# Reading binder edits against a hemerythrin-like protein

The target is a hemerythrin-like domain-containing protein from Streptomycetaceae.

Target sequence: MSRRPDILGEFTADHKAVTELLDRAETAPAGSAERAELVARLTDLLFTHCAAEEEHLFPAVQHDVPEGGAMVFRSIHDHLAIGQYLSDLQGLDPADPAFDTLLRGLADTLRRHLTGEEKLLFPAARKALPAAARAALGERLRKEREELGDPE

Starting minibinder sequence: MSRELFEIYLRSAELLRRMRGKDPAIVEGLRQLLYVAAGGNEEYAQIYFDAVLAHLIEQEALERRRRQ

Predicted starting complex, target first:
């Protein structure tokens, strides 16, 4: 019963939206304008999502989770790798064979990253951060998203 | 705000790549930018900077393999 999810619930929902959009991009016809548009949407969603994790969650994990610094390092390194794939894709014609190669690399990297967060980082944060602290972070994220005009 | 900050981090990594080995003062300036972006949290900023450096090392290795 999650009428108002905490920060981890918010980011789990983001991960679902990311995965659904990635699935659609992979299913769209190779070389198509549709595939390119879905990758552009995925780029916007990932930039927003990754920035929110780095601003609102990762500092708390670094501070309060045992081995949190190592977890945060790995997640930020993954975010940079994902960002590089997205940047490289933006410069390519969707008909270029390199587009499909980069999309496959992005998909592999992104899925591994999301699984690592959901299997390791999020459970560690849930254990180490009090429920009230996680709820407060969730409210801060929602308030920020409302102020920026994003309907998520 | 949060999105702009993430783009600043990505652009910082690209800038470091282009300036590799050229000017220690610019490297330190970028470290200070990341410190400010981290809200003065020195330990978090250091972890972020280390991740940026690891990313640059990996990208250089990939570029060398592509050229071979």
């Amino acid at each position: 019963m999650s009428r108002r999810p905490d920060i981890l619930g918010e980011f789990t929902a983001d991960h679902k939206a990311v995965t659904e959009l990635l699935d659609r991009a992979e299913t769209a016809p190779a070389g198509s304008a549709e595939r390119a548009e879905l990758v552009a949407r995925l780029t916007d969603l990932l930039f927003t999502h990754c920035a929110a994790e780095e601003e609102h969650l990762f500092p708390a994990v670094q501070h309060d989770v045992p081995e949190g610094g190592a977890m945060v390092f790995r997640s930020i390194h993954d975010h940079l790798a994902i960002g590089q794939y997205l940047s490289d894709l933006q410069g390519l014609d969707p008909a270029d064979p390199a587009f499909d190669t980069l999309l496959r690399g992005l998909a592999d990297t992104l899925r591994r990253h999301l699984t690592g967060e959901e299997k390791l980082l999020f459970p560690a944060a849930r254990k180490a951060l009090p429920a009230a602290a996680r709820a407060a972070l969730g409210e801060r994220l929602r308030k920020e998203r409302e102020e920026l005009g994003d309907p998520e | 705000m949060s999105r702009e900050l993430f783009e600043i981090y990505l652009r910082s990594a690209e800038l470091l790549r282009r300036m590799r080995g050229k000017d220690p003062a610019i490297v330190e300036g970028l470290r200070q930018l990341l410190y400010v972006a981290a809200g003065g949290n020195e330990e978090y900023a250091q972890i972020y900077f280390d991740a940026v450096l690891a990313h640059l090392i990996e990208q250089e290795a990939l570029e060398r393999r592509r050229r071979q």

Every structure and every effect on binding described here is computed rather than measured.

## 1. E43->R

In the starting design, our first reference, binder E43 sits on helix 3, where it touches and hydrogen-bonds to target Q62. What would you expect from E43->R?

Expect roughly unchanged binding, so the reference stays. Arginine loses the hydrogen bond but still lies against Q62. That partner is uncharged, which may explain why reversing the charge matters so little.

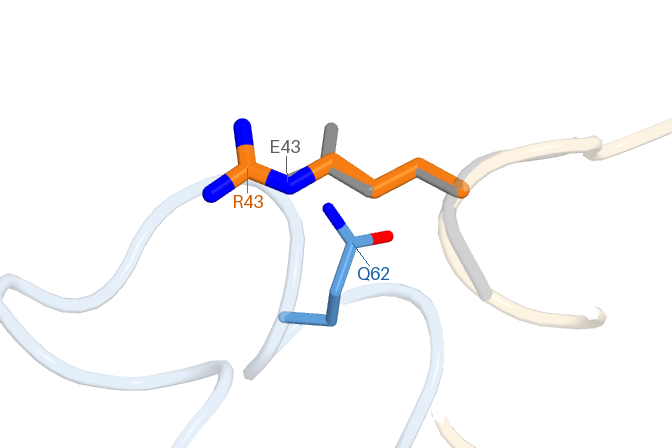
E43->R beside target Q62, with the old side chain in gray, the new one in orange and the target in blue. Each close-up shows one of several predicted models, with close polar atoms joined by dashes; some don't hold up in repeat predictions, and the text doesn't count them.

## 2. R3->Y

Binder R3, in the loop before helix 1, forms a salt bridge with target D44. Is binding gained or reduced with R3->Y?

Neither: predicted binding is about the same, and the edit is set aside. Tyrosine gives up the salt bridge and only grazes target A51, which suggests that the charge pair is dispensable, at least with this replacement.

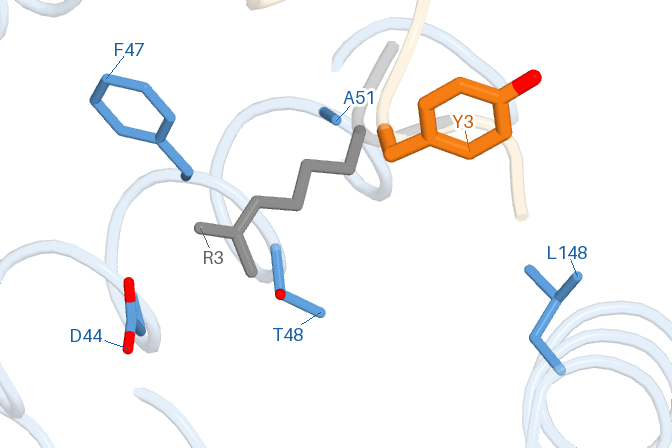
R3->Y with target D44, F47, T48, A51 and L148.

## 3. R3->E

The reference still pairs binder R3 with target D44. Can R3->E, which reverses the charge, be regarded as beneficial for engaging the target?

No, it is predicted to be strongly detrimental, and arginine stays. The binder can no longer be placed reliably on the target, so its new contacts are unknown. Repulsion between glutamate and the acidic D44 is a plausible contributor.

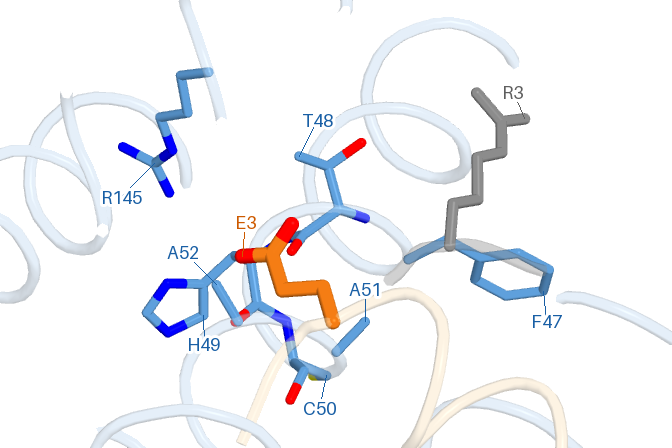
R3->E laid onto the reference pose, near target F47, T48, A51 and R145.

## 4. H55->M

On helix 3, binder H55 rests against target L80 and Q84 and hydrogen-bonds to the latter. What would you expect if H55->M were applied?

Expect weaker binding, so the reference keeps histidine. Methionine still meets L80, and binder V52 now does too, but position 55 loses touch with Q84. Histidine offers both a flat surface and polar nitrogens, which may suit this boundary between a nonpolar and a polar residue better than methionine does.

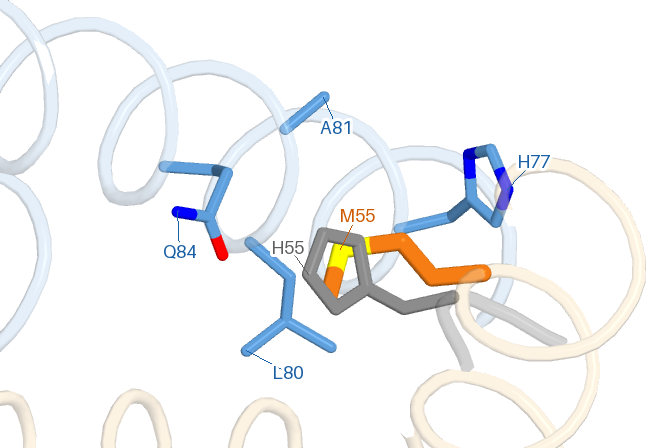
H55->M with target H77, L80, A81 and Q84.

## 5. Y44->L

Binder Y44, on helix 3, nestles among target F58, P59, V72 and I76 and hydrogen-bonds to the backbone of target E54. Is binding gained or reduced with Y44->L?

Neither, according to the prediction, and tyrosine stays. Leucine reaches only target P59 and Q62. Elsewhere, binder Y48 loses its packing and hydrogen bond with target E54, and binder H55 loses its hydrogen bond to target Q84. Leucine may cover enough of this nonpolar patch, but the contacts do not explain why such losses cost so little.

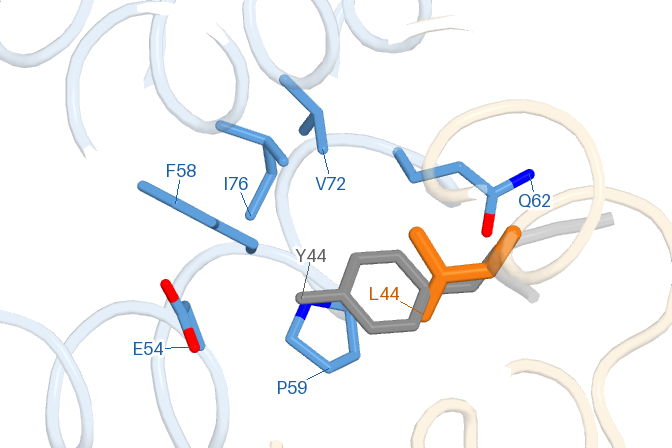
Y44->L among target E54, F58, P59, Q62, V72 and I76.

## 6. A54->L

The small binder residue A54, on helix 3, touches target F73. Can A54->L be regarded as beneficial?

No, it is predicted to be inconsequential and is not kept. Leucine spans target F73 and H77, while binder I47 loses contact with target V72. The gain and the loss may offset each other, or the added contact may simply be worth little.

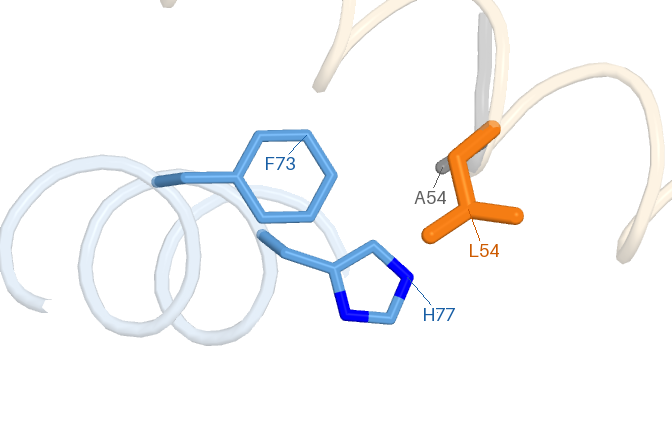
A54->L beside target F73 and H77.

## 7. E43->D

Binder E43 reaches target Q62 through both packing and a hydrogen bond. What would you expect from E43->D, which keeps the charge on a shorter side chain?

Expect binding to stay much as it is, leaving the reference in place. Aspartate hardly reaches Q62, while binder V52 picks up a contact with target L80. Together with the arginine design, this suggests that the hydrogen bond to Q62 contributes little.

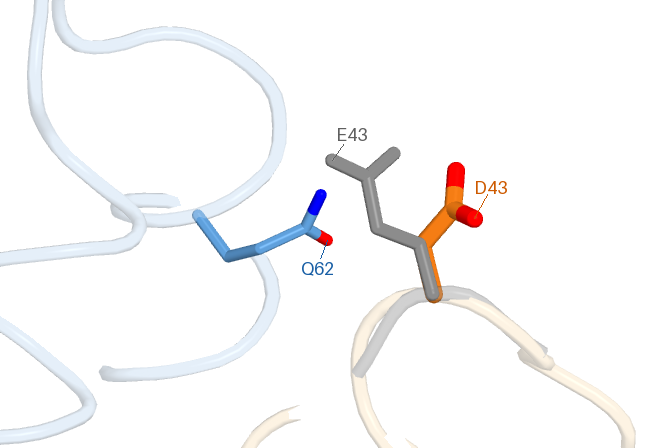
E43->D beside target Q62.

## 8. Y44->T

Binder Y44 occupies the patch formed by target F58, P59, V72 and I76, with a hydrogen bond to the target's E54 backbone. Is binding gained or reduced with Y44->T?

Predicted binding is sharply reduced, and the edit is dropped. No dependable bound arrangement emerges. Since leucine is tolerated here, losing the ring is unlikely to be the whole cause. Threonine is shorter, more polar and less favorable in a helix, so it probably covers this hydrophobic patch poorly.

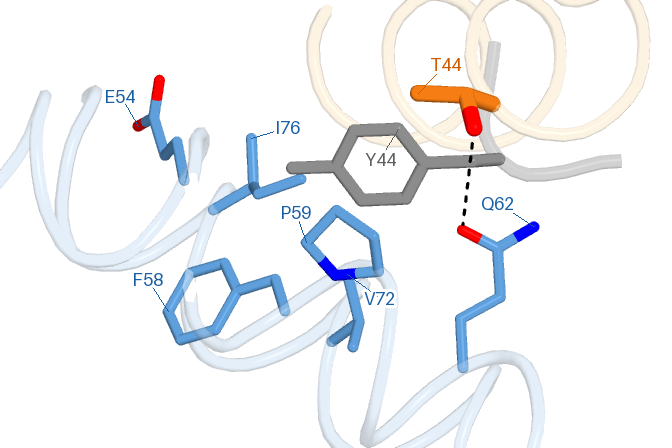
Y44->T with target E54, F58, P59, Q62, V72 and I76.

## 9. R3->N

R3->N replaces the binder's salt bridge partner for target D44 with a short, neutral amide. Can this edit be counted as beneficial?

No, it is computed to be highly detrimental, and the reference stands. The modelled complex is too uncertain for contacts to be read. Tyrosine also removes the salt bridge without this penalty, so charge alone cannot account for it. Asparagine might change the loop's preferred shape, but the cause remains open.

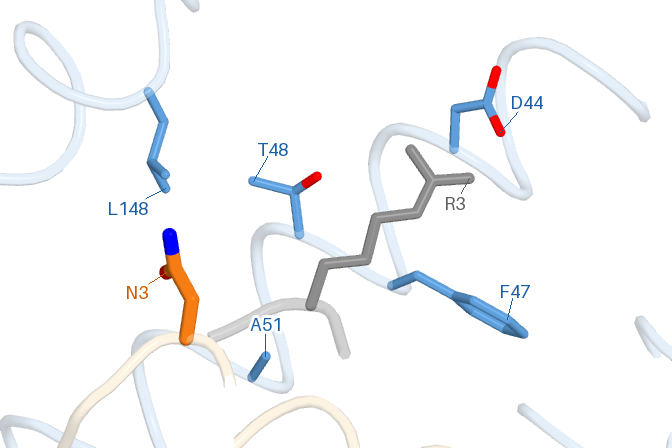
R3->N laid onto the reference pose, near target D44, F47, T48, A51 and L148.

## 10. L10->Y

On helix 1, binder L10 lies against target F47 and L80. What would you expect if L10->Y were applied?

Expect little change in binding, so leucine remains. Tyrosine instead meets target G83, Q84 and S87 and hydrogen-bonds to Q84. It appears to trade hydrophobic contacts for a more polar set of similar value.

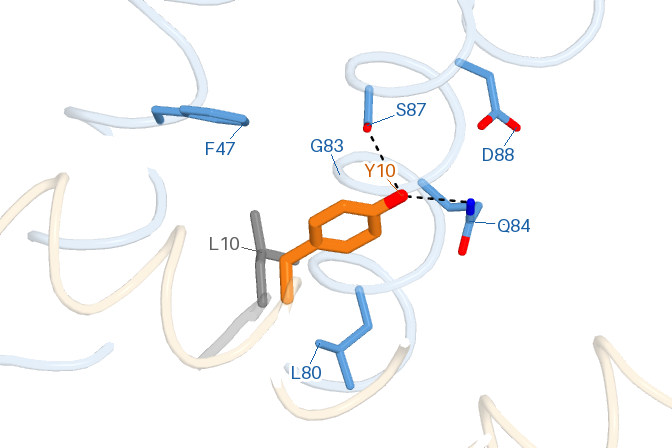
L10->Y with target F47, L80, G83, Q84 and S87.

## 11. I47->M

Binder I47, on helix 3, fits against target G69, V72 and F73. Is binding gained or reduced with I47->M?

Neither: computed binding holds about level, and isoleucine stays. Methionine keeps those partners and adds target Q62, but the binder shifts. Binder A25 now meets target Q84, and binder Y35 touches and hydrogen-bonds to target E55. Meanwhile binder F6 and L10 leave target F47, and binder D50 leaves target F73. A similar outcome can thus conceal a rearranged interface, perhaps because gains and losses balance.

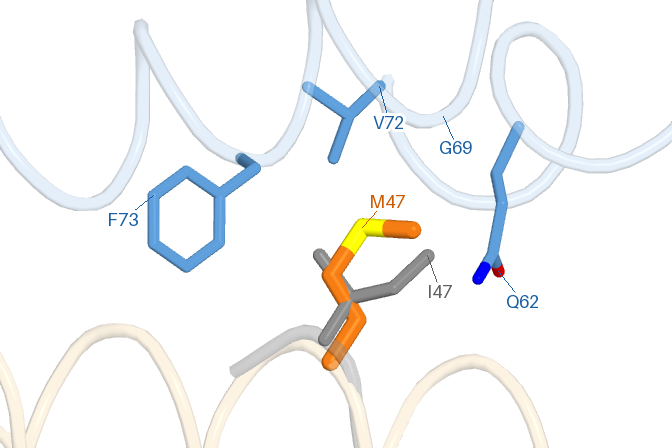
I47->M with target Q62, G69, V72 and F73.

## 12. Y9->G

Binder Y9, on helix 1, makes only glancing contact with target E54. Can Y9->G, which removes the side chain, be regarded as beneficial?

Yes, the predicted benefit is large, and this design becomes the reference. Glycine itself only brushes target L80, but binder R3 gains contact with target A51, and binder V52 with target L80. Glycine usually destabilizes a helix, so the result is unusual. Removing a bulky ring may let the binder settle better, although the V52 contact also appears in designs that do not improve.

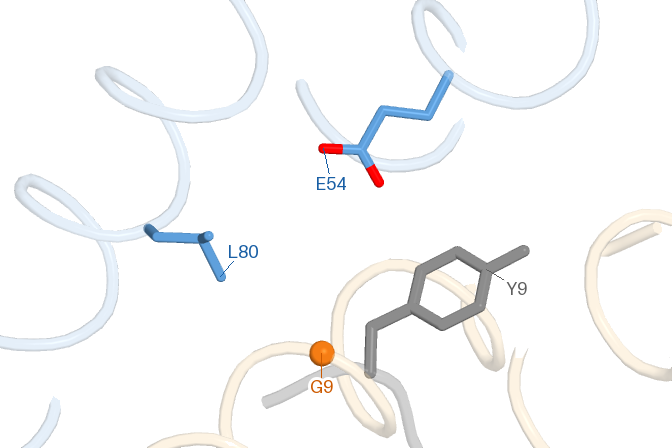
Y9->G with target E54 and L80.

## 13. I47->W

In the reference, which now carries G9, binder I47 contacts target Q62, G69 and F73. What would you expect from I47->W?

Expect far weaker binding, so the edit is discarded. The prediction gives no trustworthy placement for the binder. Flexible methionine is tolerated here in the earlier reference, which suggests that tryptophan's large, rigid rings cannot fit against the target helix around G69.

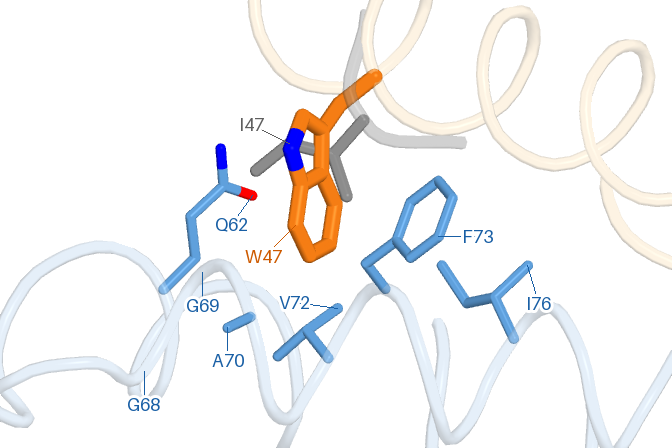
I47->W near target Q62, G69, V72, F73 and I76.

## 14. Y44->W

Binder Y44 still sits among target F58, P59, V72 and I76 and bonds to the backbone of target E54. Is binding gained or reduced with Y44->W?

It is predicted to be greatly reduced, and tyrosine is retained. Tryptophan touches the same residues but makes no hydrogen bond to E54, and binder A51 loses contact with target H77. Leucine also lacks that bond and is tolerated in the earlier reference, so excess bulk disturbing the seating of helix 3 is the likelier explanation.

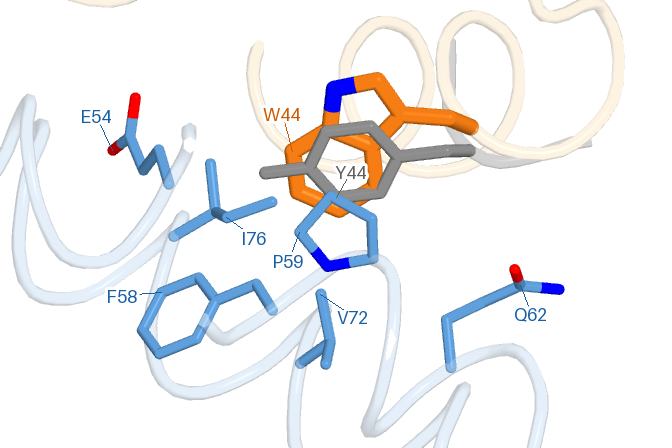
Y44->W among target E54, F58, P59, V72 and I76.

## 15. E7->D

On helix 1, binder E7 leans against target F47. Can E7->D be regarded as beneficial for engaging the target?

No, its modelled effect is negligible, and glutamate stays. The shorter aspartate only skims F47. Binder F6 and L10 also lie near that ring, which may be why this contact can be spared.

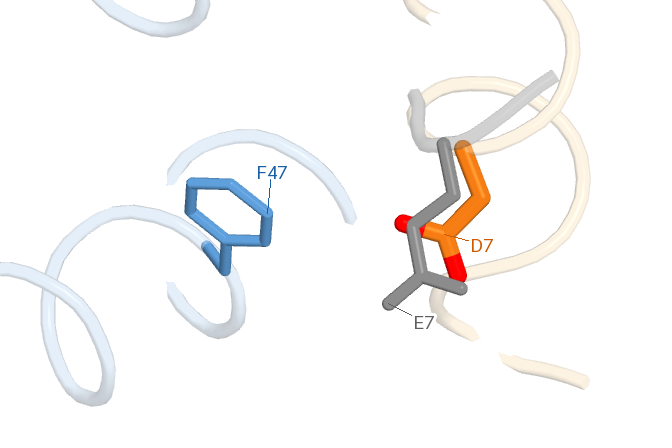
E7->D beside target F47.

## 16. R3->P

In the current reference, the binder's loop residue R3 lies against target F47 and A51 rather than pairing with D44. What would you expect if R3->P were applied?

Expect stronger binding: this design, with both P3 and G9, becomes the reference. Proline has no persistent contact with the target, but its binder neighbor E4 now meets target A51. Proline restricts the backbone and may hold the loop in a useful shape. An effect on loop shape could also accommodate the mixed results for tyrosine, glutamate and asparagine, although those designs all contain Y9.

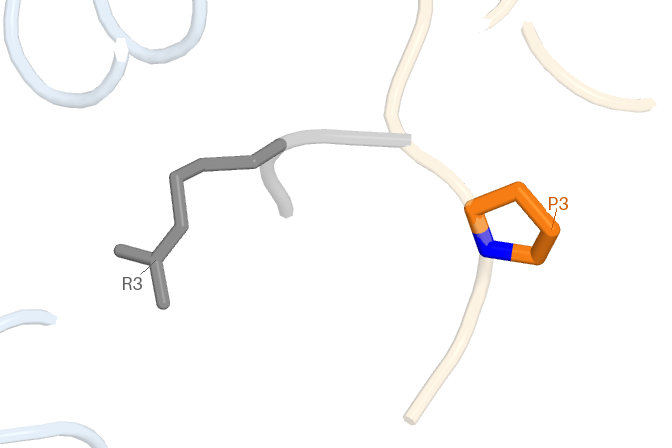
R3->P with the old binder laid onto the new pose and no target residue close enough to draw.

## 17. L56->V

Binder L56 lies on helix 3 and makes no consistent contact with the target. Is binding gained or reduced with L56->V?

It is gained in the prediction, and V56 joins P3 and G9 in the reference. Valine makes no consistent target contact either, so the interface does not explain the improvement. A change in the binder's internal packing is one possibility.

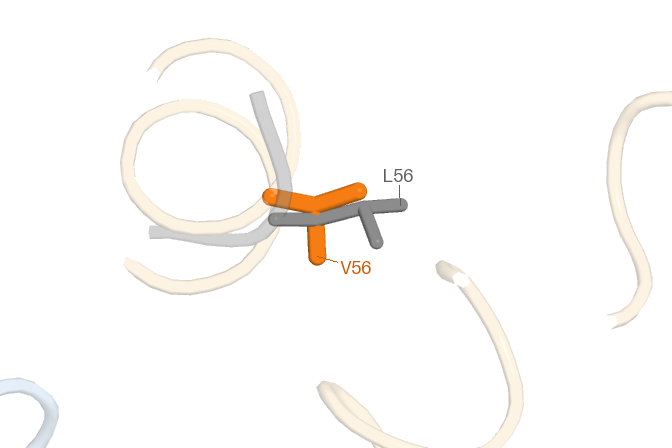
L56->V, with no target residue near enough to be shown.

## 18. Q59->R

Further along helix 3, binder Q59 now only grazes target Q84. Can Q59->R be considered beneficial?

No, it makes little difference to computed binding and is not carried forward. Arginine lies against Q84 and hydrogen-bonds to it. Such a bond competes with water and restrains a flexible side chain, which may leave little net gain.

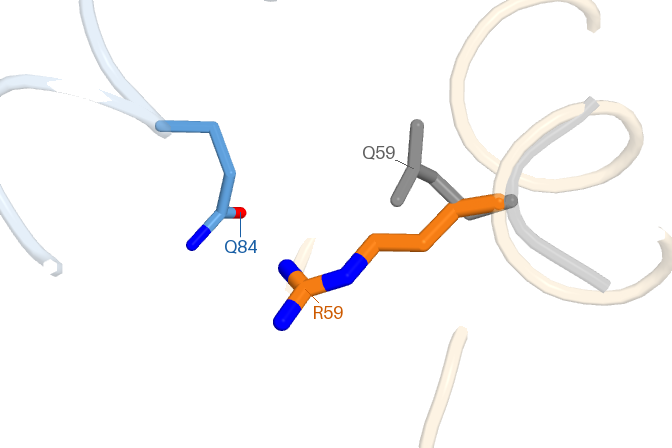
Q59->R beside target Q84.

## 19. A54->L

With P3, G9 and V56 in place, binder A54 makes only faint contact with target F73 and H77. What would you expect from A54->L in this setting?

Expect roughly unchanged binding again, so alanine stays. Leucine makes fuller contact with both target residues. Seeing the same outcome against two references suggests that extra bulk here is accommodated but adds little.

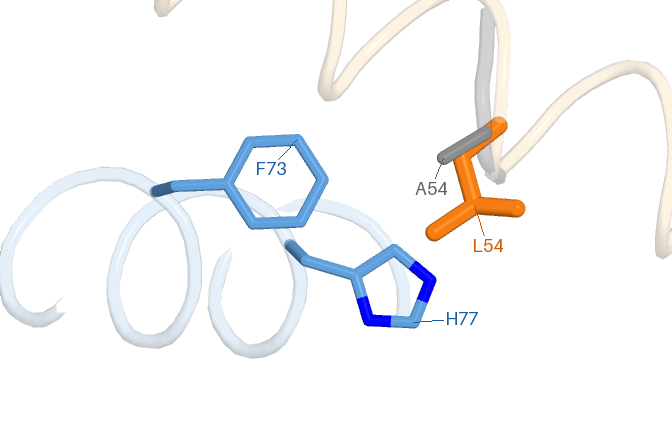
A54->L with target F73 and H77.

## What this target wants from a binder

The best design overall is design 17, which carries R3->P, Y9->G and L56->V. It is predicted to bind far better than the start, and its interface is modelled with confidence.

Final binder sequence: MSPELFEIGLRSAELLRRMRGKDPAIVEGLRQLLYVAAGGNEEYAQIYFDAVLAHVIEQEALERRRRQ

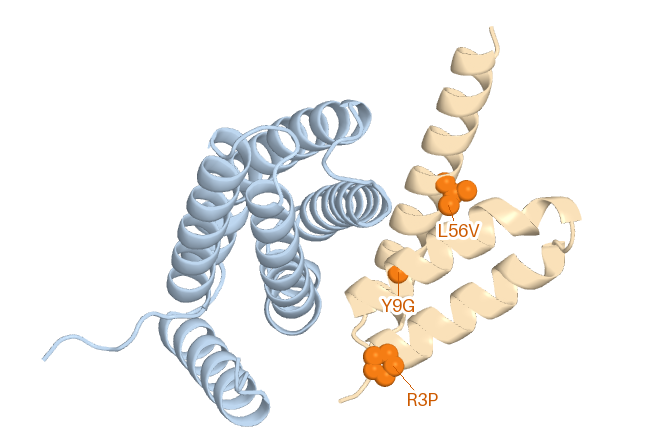
The whole final complex, with the target in pale blue, the binder in pale orange and the side chains that differ from the start as orange spheres.

The predictions favor a binder that covers the target's largely hydrophobic helical face with aromatic and aliphatic side chains. From binder helix 1, F6 sits among target F47, C50, A51, E54 and H79, while L10 meets target F47, L80 and G83. From helix 3, binder Y44 covers target F58, P59, V72 and I76, binder I47 and A51 flank target F73, and binder V52 and H55 meet target L80. Target E54 provides a polar anchor, with hydrogen bonds involving binder F6, Y44 and Y48. Binder F6, Y48, A51 and V52 are never edited, so their importance is inferred from the structure alone.

Fit appears to matter most on binder helix 3. Position 44 favors tyrosine or leucine over threonine or tryptophan, position 47 accepts isoleucine or methionine but not tryptophan, and position 55 prefers histidine to methionine. That last preference may not rest on the hydrogen bond to target Q84, which the final design lacks. The edits at binder positions 7, 10, 43, 54 and 59 change predicted binding little, even when they add contacts.

The predicted gains come from residues with little or no direct contact: proline at binder position 3, glycine at 9 and valine at 56. The predictions favor keeping these alongside the central hydrophobic contacts, while avoiding glutamate or asparagine at position 3, a small polar residue at 44 and oversized rings at 44 or 47.